Mutations in a nanobody designed against a putative quinol monooxygenase

The target was a putative quinol monooxygenase from the Klebsiella/Raoultella group, possibly a single domain of it.

Target sequence: MGMHVDLLVTLQPREDRVSELHESLLQLREASLAEPGCIDYRLGRAQSPCQKFYLSERWANEQALEKHEGMLHFIEGVQRIEACCLSVEIQKLVWSE

Starting nanobody, numbered sequentially along the chain: EVQLVESGGGLVQPGGSLRLSCAASGYAVSSLDSGWYRQAPGKGREFVAAIIYNGIITYADSVKGRFTISRDNSKNTVYLQMNSLRAEDTAVYYCAAWEVTTTLNMYWGQGTQVTVSS

Predicted structure:
Amino acid sequence: MGMHVDLLVTLQPREDRVSELHESLLQLREASLAEPGCIDYRLGRAQSPCQKFYLSERWANEQALEKHEGMLHFIEGVQRIEACCLSVEIQKLVWSE
Amino acid sequence: EVQLVESGGGLVQPGGSLRLSCAASGYAVSSLDSGWYRQAPGKGREFVAAIIYNGIITYADSVKGRFTISRDNSKNTVYLQMNSLRAEDTAVYYCAAWEVTTTLNMYWGQGTQVTVSS
Repeated sequence: MGMHVDLLVTLQPREDRVSELHESLLQLREASLAEPGCIDYRLGRAQSPCQKFYLSERWANEQALEKHEGMLHFIEGVQRIEACCLSVEIQKLVWSE
Repeated sequence: EVQLVESGGGLVQPGGSLRLSCAASGYAVSSLDSGWYRQAPGKGREFVAAIIYNGIITYADSVKGRFTISRDNSKNTVYLQMNSLRAEDTAVYYCAAWEVTTTLNMYWGQGTQVTVSS
């Protein structure tokens, strides 16, 4: 059993692409939750007035995350998400208990 | 500086074949994910094929069995062999490289036109 991999992704949408980004992230979450190695996959929107989105992800291990990065839904999602964003930051982290 | 230069596009009859090449510079093709996307007139850019850094290969359903992506690390080049071409494959084909480490960064070539017409 490997160590969990926890990610926090911060997404700054382009002003005119907020709805498209939201739809893309919902689709990515749905497909990602169906992966056996996906333990948790939460999508959050910042409360007003901020326009940021956040993903909180937990993967069973590094291999599960690597497999995720090769899935069709991820690769298609990556292009759409990048197109909709000014920036996307990805942080591996350890949650405090 | 990351640069991607596509070549190999052209006019071909239905059922024909083309091989696209993407010569990369400024990075080793083995260190990033690589792929091909295409954009037909009046449509959005769509995924075609990818070979990610660890060697996993993924295709869009519309091209499975007809297209083959490959990577030659010694030539720092990614290829797309396109067989059994159809009119609906007509598009500008873009080579892409990306990483999803601390940021999401995508790099694009300028594209090469593929036209399938009788």

All structures here were modeled, and every binding effect is a prediction drawn from them, not a measurement.

Step 1. With V100L+M106Y in CDR3, the binder's predicted engagement with the target was enhanced. L100 kept valine's contacts with target E69 and F74. Y106 gave up methionine's contact with target V78, still lay against Q79 and E82, and added a hydrogen bond to the Q79 backbone. Binder Y37 lost its hydrogen bond to the target I75 backbone, and binder A50 and W98 loosened from I75. The new bond and larger leucine may have outweighed those losses, though neither mutation was isolated. This became the current lead.

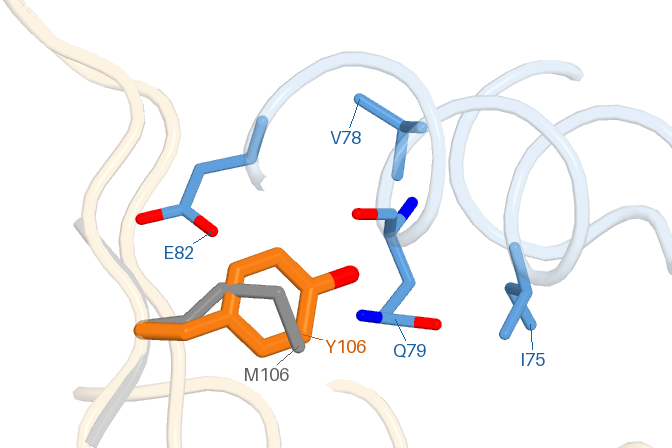
M106Y, with the old side chain gray, the new one orange, and target I75, V78, Q79 and E82 blue. These views use one predicted model apiece and draw its polar contacts as dashes; the text counts only contacts that most of the models share.

Step 2. In the model, Y53F+L100F appeared to leave the binder much worse at binding, and the pair was dropped. Y53, in CDR2, had only grazed target E66, while L100 had rested on E69 and F74. The variant could not be placed reliably. A rigid ring may not fit at 100, but losing the hydroxyl at 53 could also have mattered.

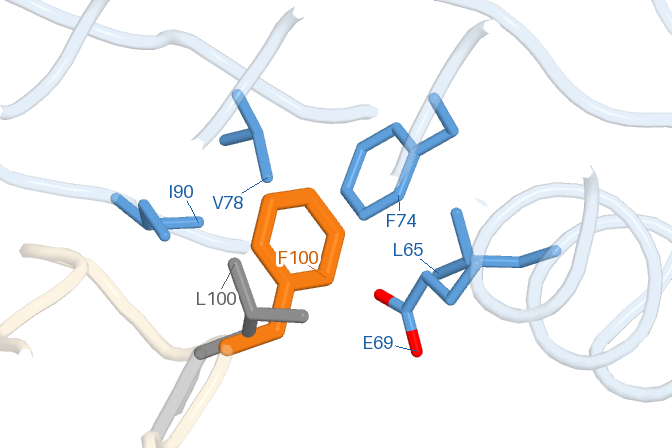
L100F overlaid on the earlier pose, near target E69, F74 and I90.

Step 3. The T101Y+Y106I variant was predicted to bind far less tightly than the current lead. CDR3 position 101 only brushed target I90 with either residue. I106 kept contact with target E82 but lost both the packing and the hydrogen bond at Q79, plausibly because it is short and has no donor. A new contact between binder Y53 and target E66 did not compensate.

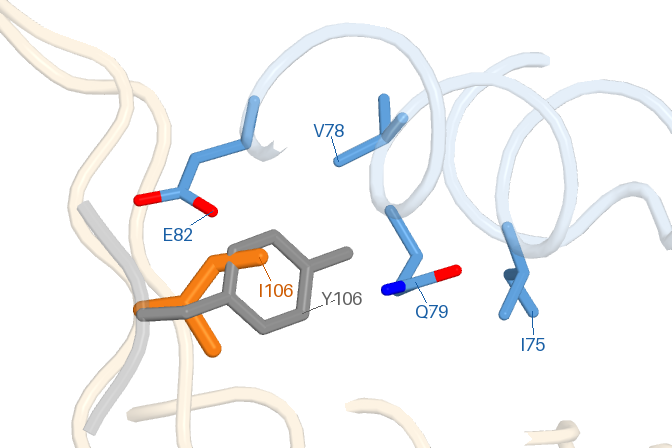
Y106I beside target I75, V78, Q79 and E82.

Step 4. Once A50F+N105S was in the sequence, computed affinity was much lower. A50, in CDR2, had lain at the edge of target I75, and N105, in CDR3, at the edge of E82. No dependable pose emerged. Phenylalanine may have crowded the target helix, although the serine's share was unknown.

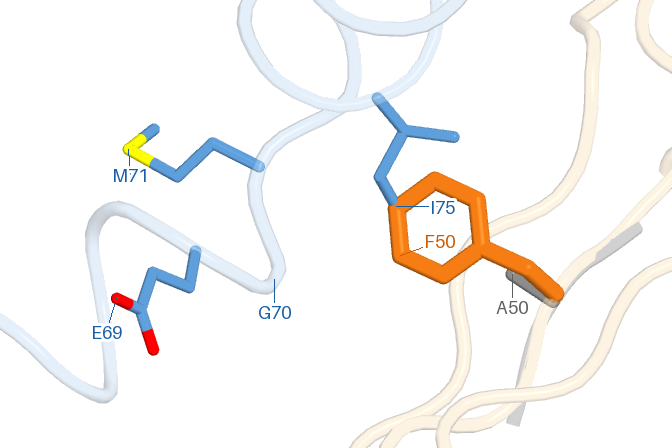
A50F overlaid on the earlier pose, with target E69, G70, M71 and I75.

Step 5. Within the binder, I56L+Y106W decreased predicted affinity. In CDR2, L56 stayed marginally near target E66 and K67 and lost a faint contact with G70. W106 covered target V78, Q79 and E82, and binder W98 regained I75, but the hydrogen bond to the Q79 backbone disappeared. Broader packing apparently did not replace that bond, and the current lead stood.

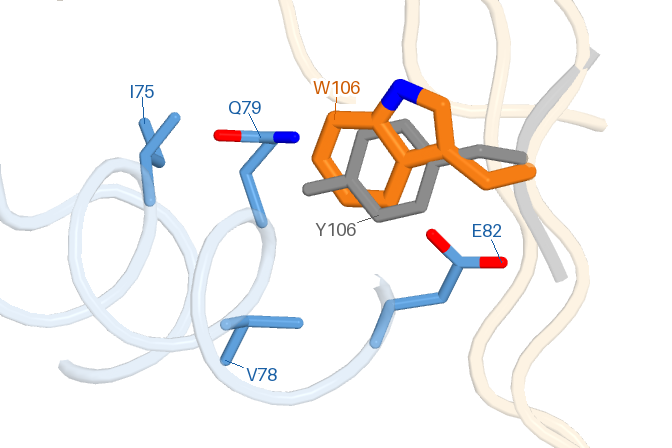
Y106W beside target I75, V78, Q79 and E82.

Step 6. When the binder took on A50W alone, its modeled engagement was severely impaired. Alanine had only skimmed target I75, and the tryptophan variant had no reliable placement. The light contact probably marked a narrow gap with no room for an indole.

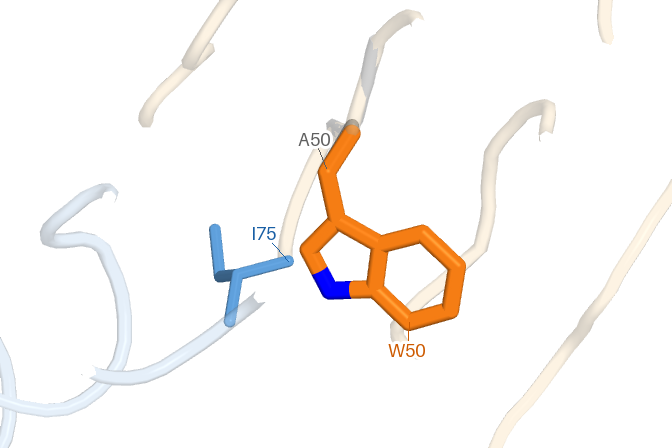
A50W overlaid on the earlier pose, next to target I75.

Step 7. In the model, T58W appeared to make binding far worse. This CDR2 threonine had hydrogen-bonded to the target G70 backbone while nestling against L72 and I75. Tryptophan left the pose uncertain, likely because it removed the hydroxyl and overfilled a spot suited to a small, partly polar residue.

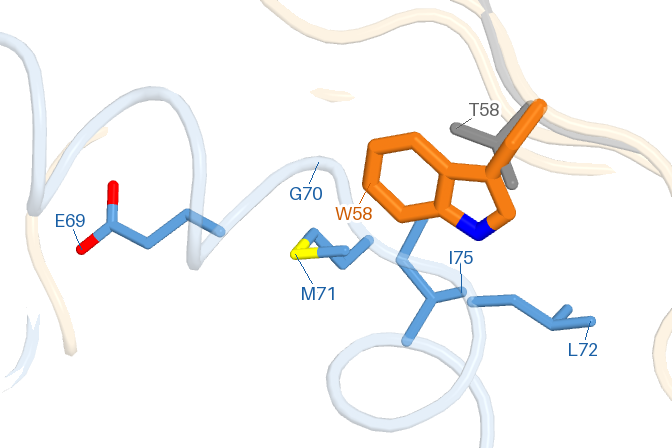
T58W overlaid on the earlier pose, with target G70, L72 and I75.

Step 8. The T102P variant was predicted to bind more tightly and became the current lead. This CDR3 position kept its main-chain hydrogen bond with I90, on a target strand, and neighboring binder T101 now packed against I90. Proline restricts backbone rotation, so it may have held the loop in a shape suited to that strand.

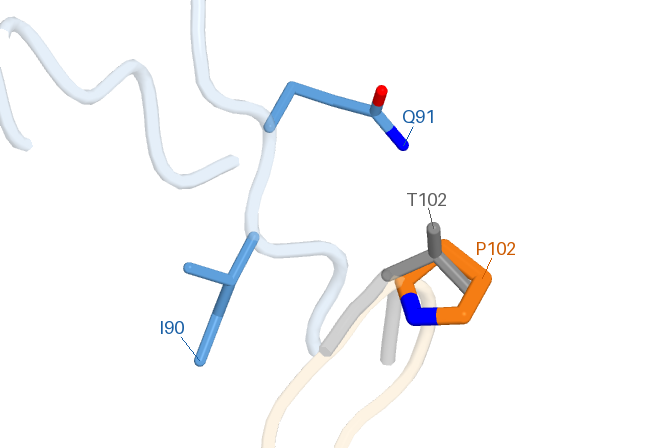
T102P near target I90 and Q91.

Step 9. Once I52L+Y53K was in CDR2, computed affinity was higher, and both mutations were carried forward. I52 had pressed against target G70, whereas L52 only grazed E69 and G70. Y53 had brushed target E66, and K53 made no lasting contact. These contacts did not explain the gain. Lysine might offer longer-range attraction to target E66 and E69, but it was not tested separately.

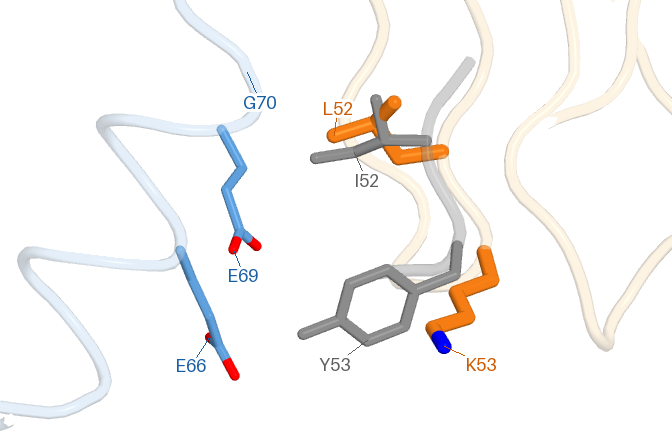
I52L+Y53K near target E66, E69 and G70.

Step 10. Within the binder, A50Y sharply decreased predicted affinity. The small methyl group near target I75 became a phenol, and the complex could no longer be modeled with confidence. Together with the phenylalanine and tryptophan variants, this suggested a size limit at 50 that a hydroxyl did not relieve.

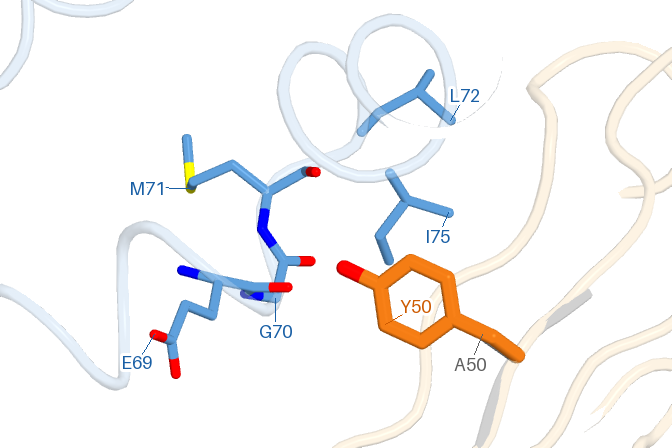
A50Y overlaid on the earlier pose, with target G70, M71, L72 and I75.

Step 11. With N54E+Y106M, the binder's predicted engagement was greatly impaired. N54, in CDR2, had been just within reach of target E66, and E54 brought a negative charge close to target E69. M106 still lay against target Q79 and E82 but lacked tyrosine's hydrogen bond. Repulsion and the missing bond could both have contributed, despite a new contact between binder L100 and target I90.

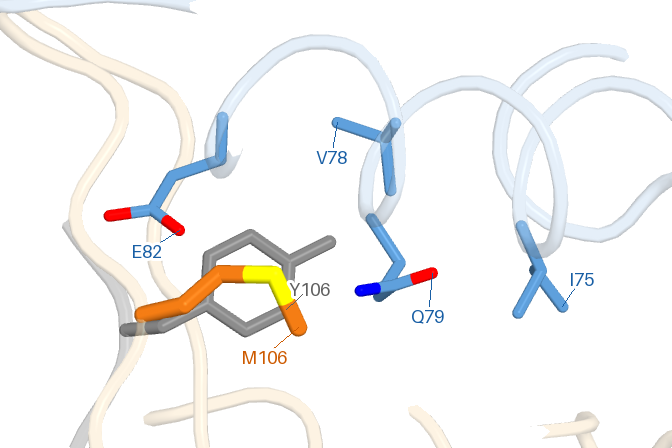
Y106M beside target I75, V78, Q79 and E82.

Step 12. In the model, T103S appeared to leave binding about the same, and the current lead kept threonine. Serine preserved this CDR3 position's hydrogen bond to target E89 but no longer packed against it. The methyl group therefore seemed to add little, and the shared hydroxyl may be the useful part.

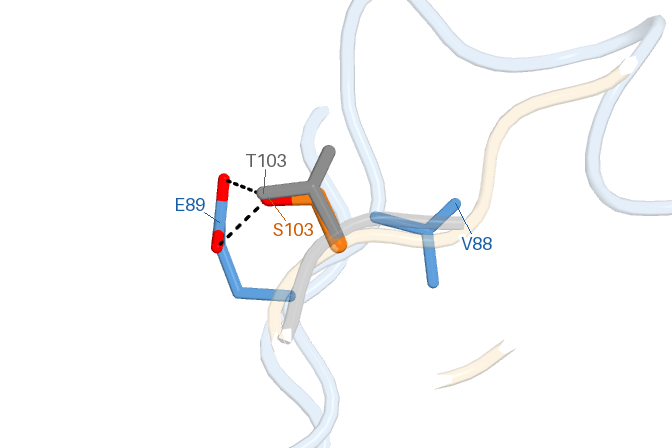
T103S beside target V88 and E89.

Step 13. The A50L+L104G variant was predicted to bind far less tightly than the current lead, and its pose was unresolved. L104, in CDR3, had sat between target helix and strand, touching V78, E82 and V88 and forming a main-chain hydrogen bond with V88. Glycine removed that side chain and probably loosened the loop, while L50 added bulk near target I75. Either could explain the loss.

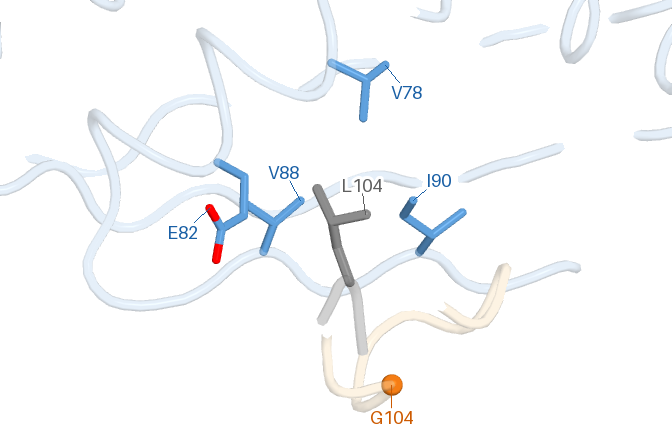
L104G overlaid on the earlier pose, with target V78, E82, V88 and I90.

Step 14. Once Y59S+Y106R was in the sequence, computed affinity was much lower. Y59, in CDR2, had only skimmed target L72, while Y106 had engaged Q79 and E82. Arginine could in principle pair with E82, but no trustworthy pose emerged to show it. Losing either ring, including any support Y59 gave the binder's own fold, may have been responsible.

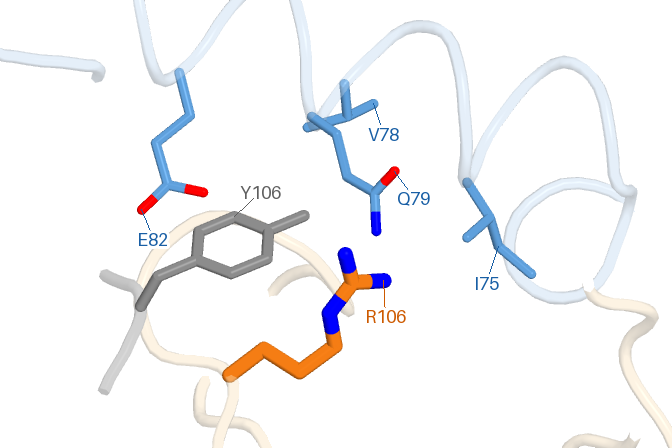
Y106R with target I75, V78, Q79 and E82.

Step 15. Within the binder, P102T+Y106M decreased predicted affinity. T102 kept the main-chain bond to target I90, but binder T101 lost its packing there as L100 gained some. M106 touched target Q79 and E82 without a hydrogen bond. Reverting both positions fitted the earlier gains, and the milder loss than in step 11 hinted that E54 had carried its own cost.

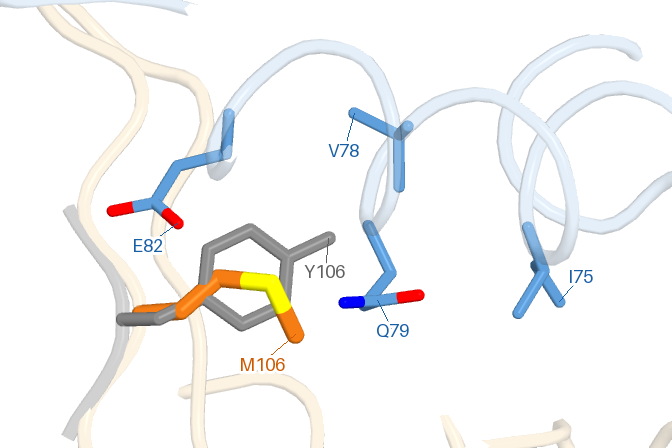
Y106M near target I75, V78, Q79 and E82.

Step 16. When the binder took on L100K+Y106H, its modeled engagement was impaired. K100 lay against target E69 and F74 as leucine had, with no salt bridge evident. H106 contacted target V78, Q79 and E82 and hydrogen-bonded to E82, but lost the bond to the Q79 backbone. That exchange, or a charge beside F74, may have been unfavorable, though the contacts alone did not settle it.

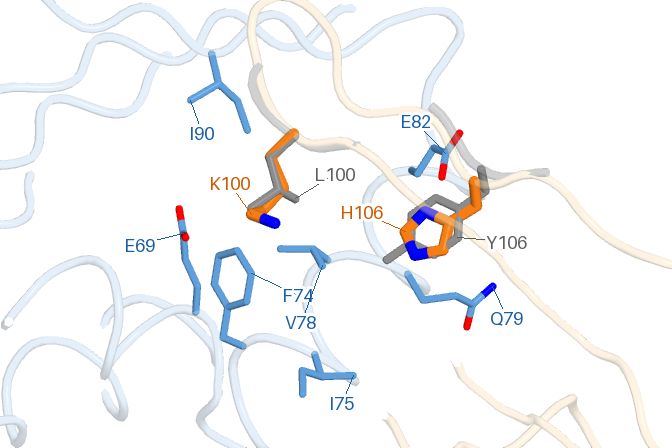
L100K+Y106H among target E69, F74, V78, Q79 and E82.

Step 17. In the model, N54D appeared to leave the binder far worse at binding. Asparagine's slight contact with target E66 gave way to no stable contact, the pose shifted, and binder Y106 lost its bond to the target Q79 backbone. Aspartate is nearly the same size as asparagine, so charge was the likely cause, in keeping with N54E.

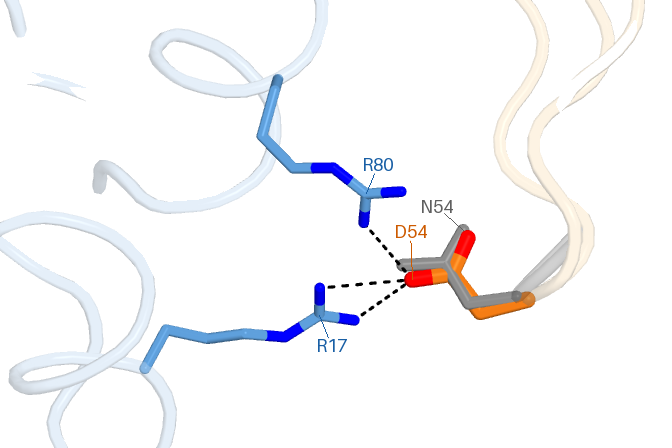
N54D, with the earlier binder overlaid on the new pose and target R17 and R80 shown.

Step 18. The L104M+Y106L variant was predicted to bind far less tightly than the current lead. M104 retained leucine's contacts with target V78, E82 and V88, including the main-chain bond. L106 touched target V78, Q79 and E82 but could not supply tyrosine's hydrogen bond. That loss was a plausible cause, although methionine's flexibility may also have counted.

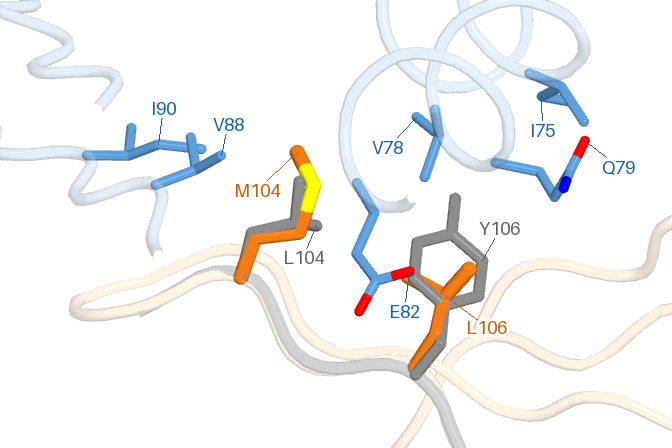
L104M+Y106L among target V78, Q79, E82, V88 and I90.

The best design was the lead from step 9, carrying I52L+Y53K+V100L+T102P+M106Y. Its modeled interface was confident, and it was predicted to bind far better than the starting nanobody.

Final sequence: EVQLVESGGGLVQPGGSLRLSCAASGYAVSSLDSGWYRQAPGKGREFVAAILKNGIITYADSVKGRFTISRDNSKNTVYLQMNSLRAEDTAVYYCAAWELTPTLNYYWGQGTQVTVSS

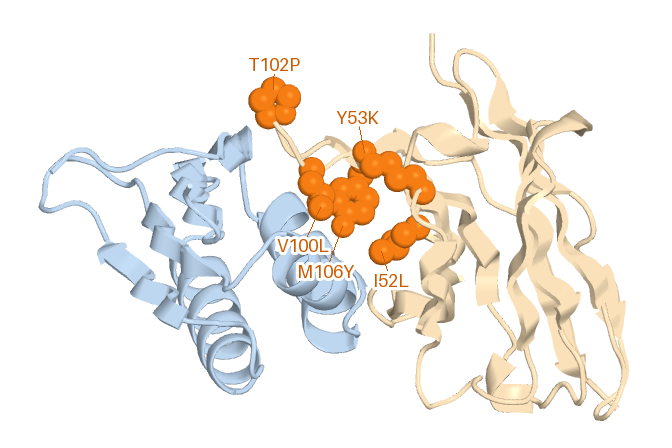
The final complex, with the target pale blue, the binder pale orange, and side chains that differ from the start as orange spheres.

The predictions favored a binder that covered the target's helical face and ran CDR3 along the adjoining strand. On the helices, they favored tyrosine at binder 106 to reach the target Q79 backbone, a small hydroxyl-bearing residue at 58 for the G70 backbone, and leucine at 100 against E69 and F74. Framework aromatics, never varied, completed that face, with binder F47 on target L72, I75 and E76, and binder Y37 and W108 on target Q79. Along the strand, the favored binder residues were proline at 102 bonding to target I90, threonine or serine at 103 for E89, and leucine at 104 between V78, E82 and V88. Binder L52 and K53 were favored as a pair, for unclear reasons.

The predictions argued against bulk at binder 50, tryptophan at 58, and negative charge at 54 near target E66 and E69. Every variant that replaced Y106 also had weaker predicted binding, even with broader packing, although each carried a second mutation.